Binding an Acidic Helical Surface of an Hsp70-like Protein

A surface crowded with glutamates and aspartates poses a chemical problem: its charges are comfortable in water, and a binder that covers them must replace the interactions they lose. The site considered here, on an Hsp70-like protein from leotiomyceta, is mostly helical and mixes such acids with small polar groups, lysines and a few hydrophobic side chains. The binder is an antibody Fv.

Target sequence: MKAGDAQLECVFEVDVNGILRVTATERSSGRSANITISNAVGKLSTSEIEAMVEDAAKFKTKDEAFTKKFEAKQQLESYIGRVEELINDPGLSMRMKKGNKNKIEEALSDAMSQLEIEESSPEDLKKKELALKRAMTKAMATR

Starting design: VH: QITLKESGPTLVKPTQTLTLTCTFSGFSLADSRIVVSWIRQPPGKALEWLALIFWNDFKKNNPSLKSRLTVTKDTSKNQVVLTMTNMDPVDTATYYCARVLPGKALAYWGQGTLVTVSS VL: DIQMTQSPSSLSTSVGDRVTITCRASQGIDSGLAWYQQKPGKAPKLLIYEASSLHSGVASRFSGSGSGTDFTFTISSLQPEDVATYFCQQGYDYPLTFGQGTKLEIK

All structures and outcomes below are computed predictions, plausible but untested by experiment. Residues are numbered sequentially along each chain, not by an antibody convention. Binder residues are labelled heavy or light, and all others belong to the target. Each candidate is made from, and compared with, the working design, the best one so far.

Candidate 1. The heavy chain changes from F to N at position 58 and from V to Y at position 100. Predicted affinity falls. Heavy F58 rests against target N102, while heavy V100 only grazes S113. The candidate cannot be placed reliably on the target, so its contacts offer no explanation, and neither change is kept.

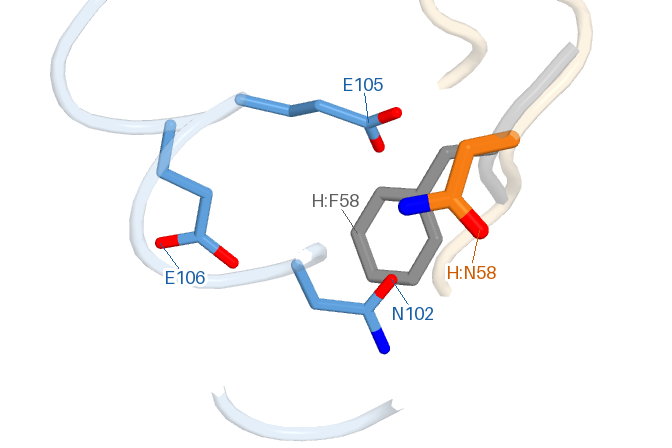
Heavy F to N at position 58, overlaid on the earlier pose near target N102, E105 and E106, with the old side chain gray, the new one orange and target residues blue. Only one of the repeated predictions is pictured each time, with dashes for its possible hydrogen bonds; the text goes by what most predictions agree on, which may be fewer bonds.

Candidate 2. A single change, K to N at heavy position 104, is predicted to impair binding severely. This CDR-H3 lysine forms a salt bridge with target E106. The candidate's pose is uncertain, but a short, neutral asparagine would presumably be a poor partner for that carboxylate. The lysine stays.

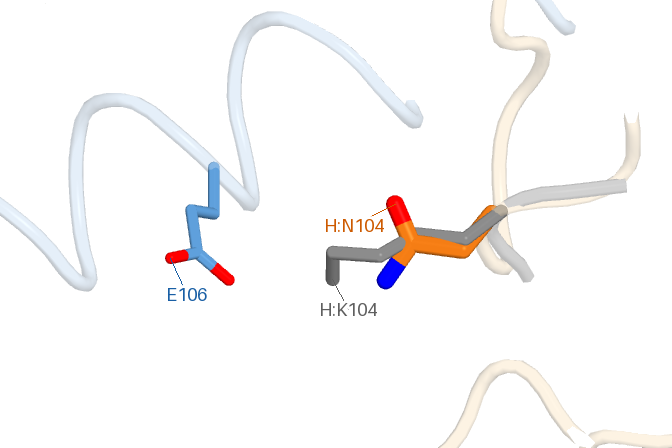
Heavy K to N at position 104, overlaid on the earlier pose beside target E106.

Candidate 3. With P to T at heavy position 102 and K to H at heavy position 104, predicted binding is essentially unchanged. The proline lies against target S113, Q114, I117 and K128; threonine instead touches D110 and Q114 and makes hydrogen bonds with K128 and, through backbone, S113. Histidine replaces the E106 salt bridge with a hydrogen bond, and heavy L101 now meets S113. Gains may offset losses, and the working design stands.

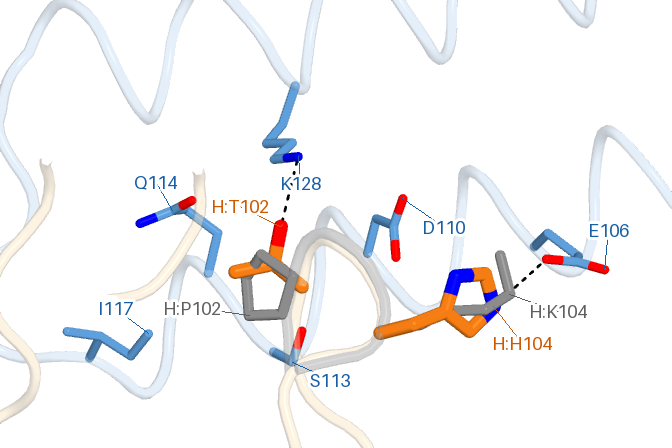
Heavy P to T at position 102 and K to H at position 104, with target E106, D110, S113, Q114, I117 and K128.

Candidate 4. CDR-H1 changes from S to K at heavy position 32 and from R to Y at heavy position 33. Predicted affinity rises sharply. The arginine pairs with target E84 and touches M112, while the serine has no steady partner. Afterward, heavy K32 supplies the E84 salt bridge. Heavy Y33 hydrogen-bonds to E84, lies against E84, L108, S109 and M112, and adds a backbone hydrogen bond with S109, although heavy P102 leaves K128. A ring tipped with a hydroxyl seems well suited to a hydrophobic patch bordered by an acid, but this comparison cannot divide the credit. Both changes are carried forward.

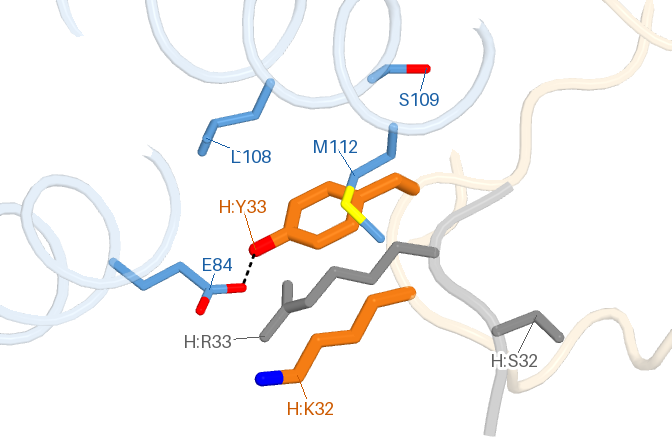
Heavy S to K at position 32 and R to Y at position 33, with target E84, L108, S109 and M112.

Candidate 5. Changing G to L at heavy position 103 greatly reduces predicted binding. The backbone hydrogen bond to target D110 survives, neighbouring heavy P102 shifts from I117 toward D110 and K128, and light E50 no longer sits close to D110. These contacts do not explain so large a loss. CDR-H3 may need glycine's small size or backbone freedom here, and glycine is retained.

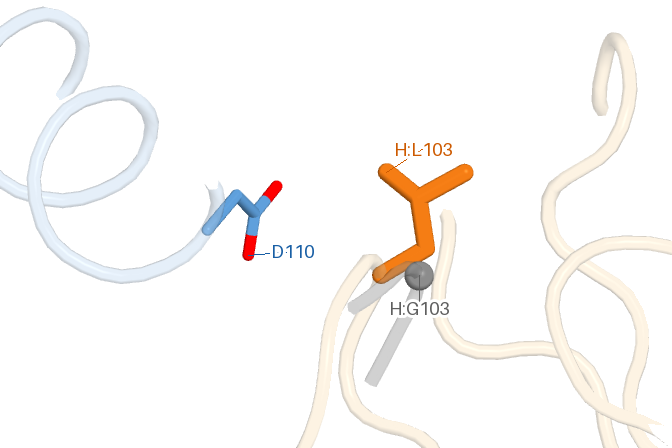
Heavy G to L at position 103, beside target D110.

Candidate 6. In CDR-L2, H to Y at light position 55 is predicted to improve binding. Histidine has no lasting contact, whereas tyrosine reaches target I117, in a loop adjoining the helix. Covering this hydrophobic side chain probably accounts for the gain, which comes even though heavy K32 loses its salt bridge to E84. The tyrosine joins the working design.

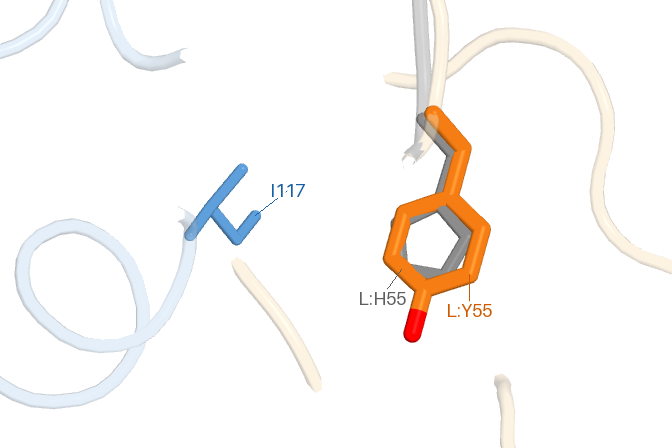
Light H to Y at position 55, beside target I117.

Candidate 7. The changes are N to H at heavy position 56 and P to E at heavy position 102, and predicted affinity falls steeply. The asparagine hydrogen-bonds to target E105, and the proline covers S113, Q114 and I117. No dependable pose emerges for the candidate. A new carboxylate may be repelled by this acidic surface, but the histidine could also be responsible. Both are set aside.

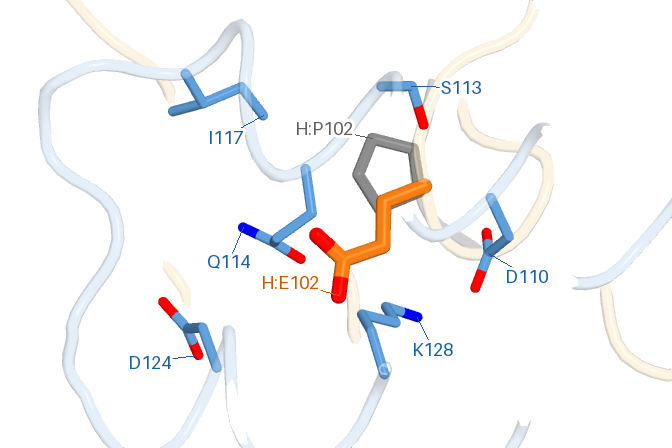
Heavy P to E at position 102, overlaid on the earlier pose among target D110, S113, Q114, I117, D124 and K128.

Candidate 8. When heavy position 33 alone goes back from Y to R, predicted binding is reduced. Arginine forms salt bridges with target E84 and E105 and still touches M112, but gives up L108 and S109; heavy F58 also loses contact with E106. This comparison isolates the value of the tyrosine, which is kept. Even among acids, broad packing with hydrogen bonds can apparently outweigh charge pairing.

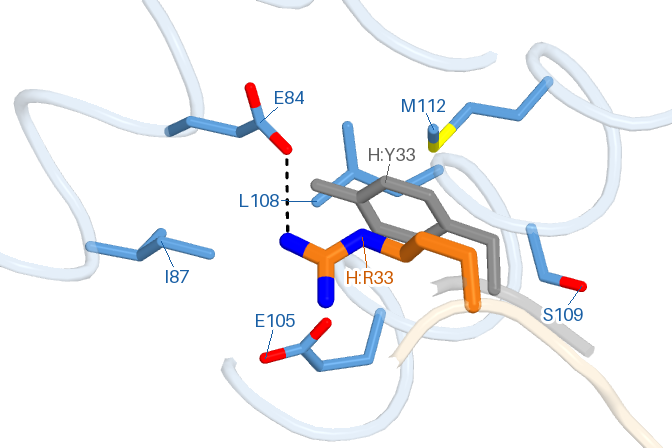
Heavy Y to R at position 33, with target E84, I87, E105, L108, S109 and M112.

Candidate 9. F to R at heavy position 58 is combined with S to D at light position 31. Predicted binding is improved. Phenylalanine simply rests on target N102 and E106, whereas arginine keeps the N102 contact, adds a hydrogen bond to it, and forms salt bridges with E105 and E106. In CDR-L1, aspartate turns a glancing contact with K127 into a salt bridge, and heavy P102 regains K128. Each change complements the local charge, so either or both may contribute. Both enter the working design.

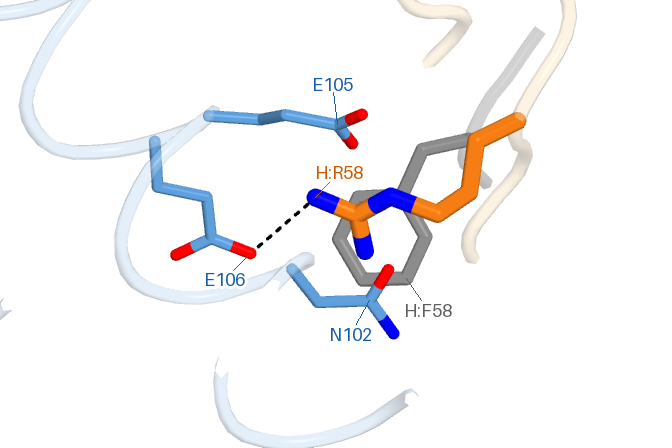
Heavy F to R at position 58, with target N102, E105 and E106.

Candidate 10. Heavy position 58 returns from R to F while light position 53 changes from S to M, and predicted affinity falls. Phenylalanine retains only the packing against target N102, and heavy P102 slips off K128. Methionine touches D124 but lacks the serine's hydrogen bond to it. Both changes deprive carboxylates of polar partners, a likely cost that cannot be assigned to one alone. Neither is adopted.

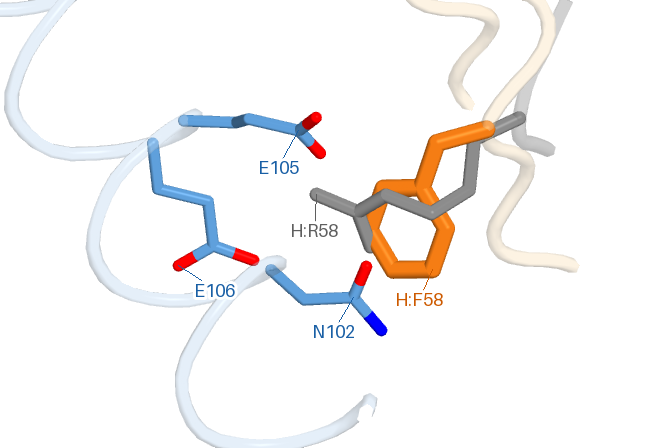
Heavy R to F at position 58, with target N102, E105 and E106.

Candidate 11. Together, Y to R at heavy position 33 and P to G at heavy position 102 are predicted to impair binding greatly. Two broad sets of contacts shrink to backbone hydrogen bonds, with target S109 and D110 respectively. Heavy G103 loses its own bond to D110, and light Y94 parts from E106. Replacing rigid proline with flexible glycine may loosen CDR-H3, compounding the loss of the tyrosine. The working design stands.

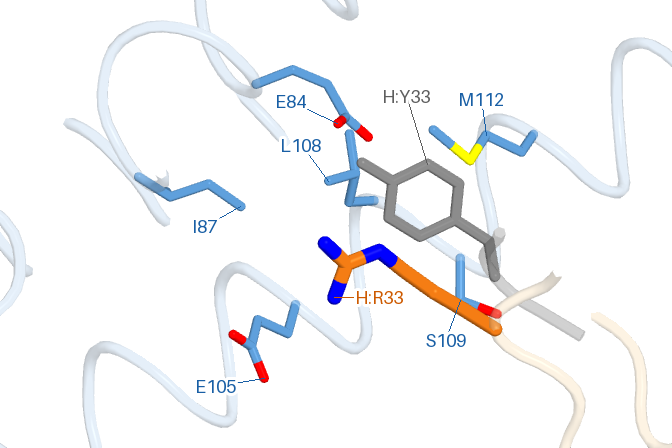
Heavy Y to R at position 33, among target E84, I87, E105, L108, S109 and M112.

Candidate 12. With K to D at heavy position 32 and Y to L at light position 49, predicted binding is reduced. The lysine now only brushes target E84, but aspartate puts a like charge beside it. Leucine, at a framework position, preserves the tyrosine's contact with I117 while losing its packing and hydrogen bond with Q114. Heavy Y33 also loses its packing against S109. Repulsion and lost contacts are both plausible causes, and the pair is dropped.

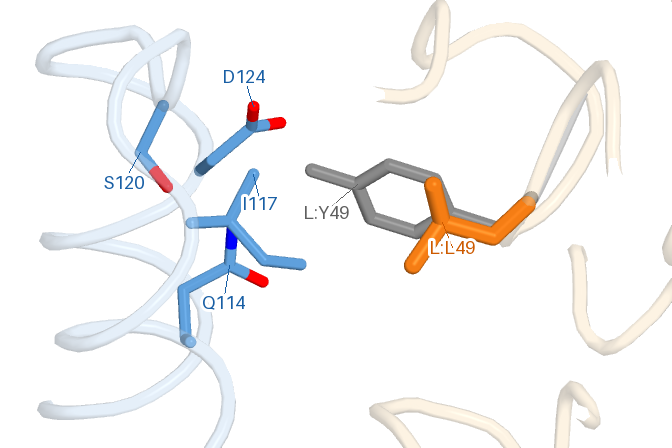
Light Y to L at position 49, with target Q114, I117, S120 and D124.

Candidate 13. The heavy chain changes from V to H at position 35 and from R to H at position 99. Predicted affinity falls sharply. Heavy H35 packs against and hydrogen-bonds to target S109, which valine scarcely reaches, but heavy H99 offers nothing in place of arginine's salt bridge to E116. That missing bridge is the likelier cause, although the two changes are not separated. Neither is retained.

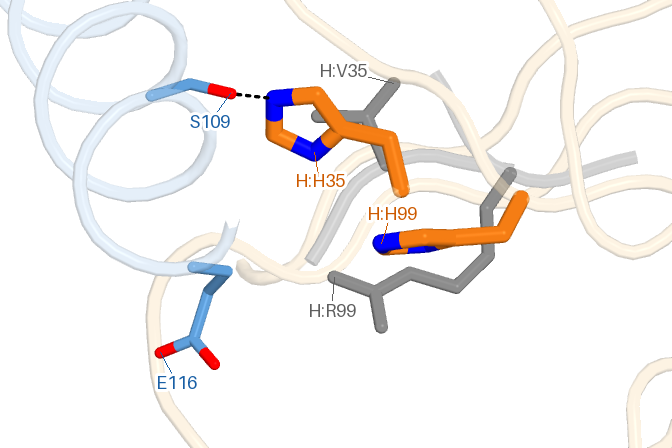
Heavy V to H at position 35 and R to H at position 99, with target S109 and E116.

Candidate 14. F to T at heavy position 54 and Y to E at light position 94 leave predicted binding about the same. Both rings touch target E106, the tyrosine also donating a hydrogen bond, and neither replacement holds a steady contact. Meanwhile E106 trades its salt bridge with heavy K104 for one with heavy K60. This alternative partner may cushion the losses. The changes are not carried forward.

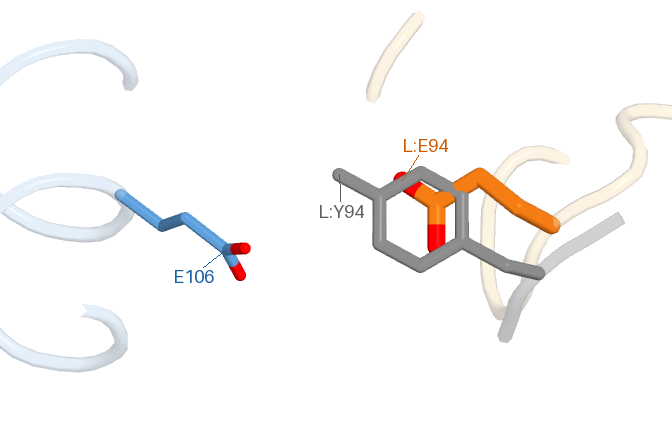
Light Y to E at position 94, beside target E106.

Candidate 15. Changing R to K at heavy position 58 and K to Y at heavy position 104 is predicted to impair binding. Heavy K58 pairs with target E106 but misses N102 and E105, which arginine's broader guanidinium end can help reach. Heavy Y104 makes only slight contact with E106 where there was a salt bridge. Packing also lapses between heavy P102 and K128 and between light Y94 and E106. The thinner polar network probably explains the result, and the working design is kept.

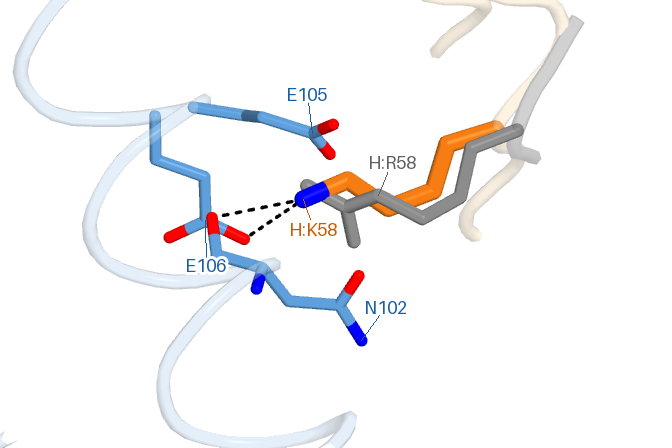
Heavy R to K at position 58, with target N102, E105 and E106.

Candidate 16. After V to N at heavy position 35, predicted affinity holds roughly level. Asparagine converts a marginal contact with target S109 into a hydrogen bond. However, heavy Y33 loses its backbone bond with S109, heavy R58 its bridge to E105, and heavy P102 its contact with K128. The new bond appears merely to balance these losses, so valine remains.

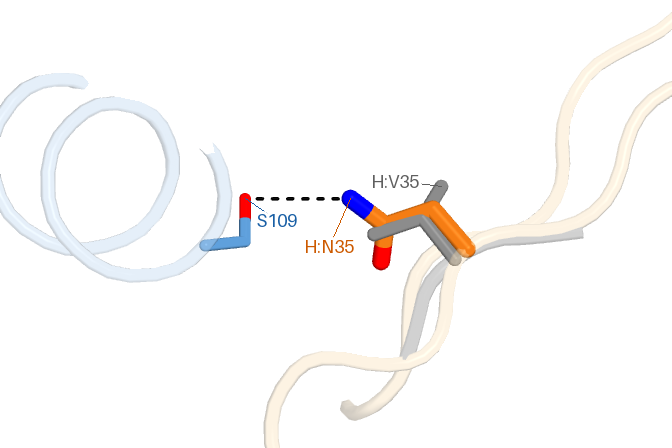
Heavy V to N at position 35, beside target S109.

The best design overall is candidate 9, whose predicted binding is greatly improved over the start. It carries heavy K32, Y33 and R58 together with light D31 and Y55.

Final design: VH: QITLKESGPTLVKPTQTLTLTCTFSGFSLADKYIVVSWIRQPPGKALEWLALIFWNDRKKNNPSLKSRLTVTKDTSKNQVVLTMTNMDPVDTATYYCARVLPGKALAYWGQGTLVTVSS VL: DIQMTQSPSSLSTSVGDRVTITCRASQGIDDGLAWYQQKPGKAPKLLIYEASSLYSGVASRFSGSGSGTDFTFTISSLQPEDVATYFCQQGYDYPLTFGQGTKLEIK

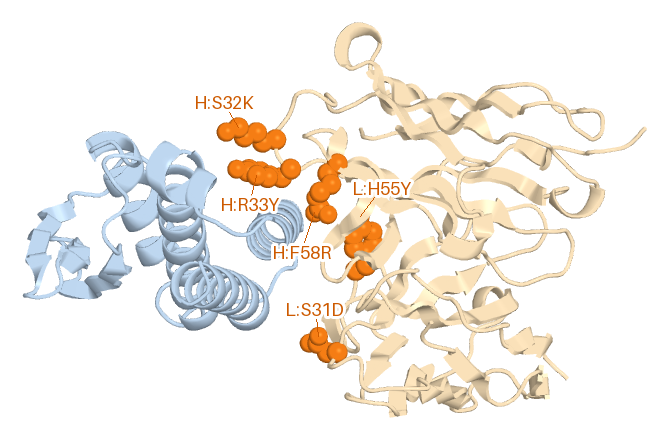
The final complex, with the target pale blue, the binder pale orange and side chains that differ from the start as orange spheres.

The predictions favor a binder that covers this target's hydrophobic patches and matches its charges locally. Single changes give the firmest guidance: tyrosine at heavy 33 over target L108 and M112, tyrosine at light 55 against I117, glycine at heavy 103 beside D110, and lysine in preference to asparagine at heavy 104 facing E106.

Paired changes suggest, less firmly, arginine at heavy 58 for E105 and E106, arginine at heavy 99 for E116, and aspartate at light 31 for K127. They also support hydrogen-bonding side chains at light 49 and 53 and a compact packing residue, proline or perhaps threonine, at heavy 102. Heavy 35, heavy 54 and light 94 appear more tolerant.

The predictions argue against bulk at heavy 103, new acids at heavy 32 or 102, and removing a carboxylate's partner without supplying another. Positive charge is not favored everywhere on this acidic surface: at heavy 33, an aromatic ring that packs and hydrogen-bonds is predicted to serve better than arginine.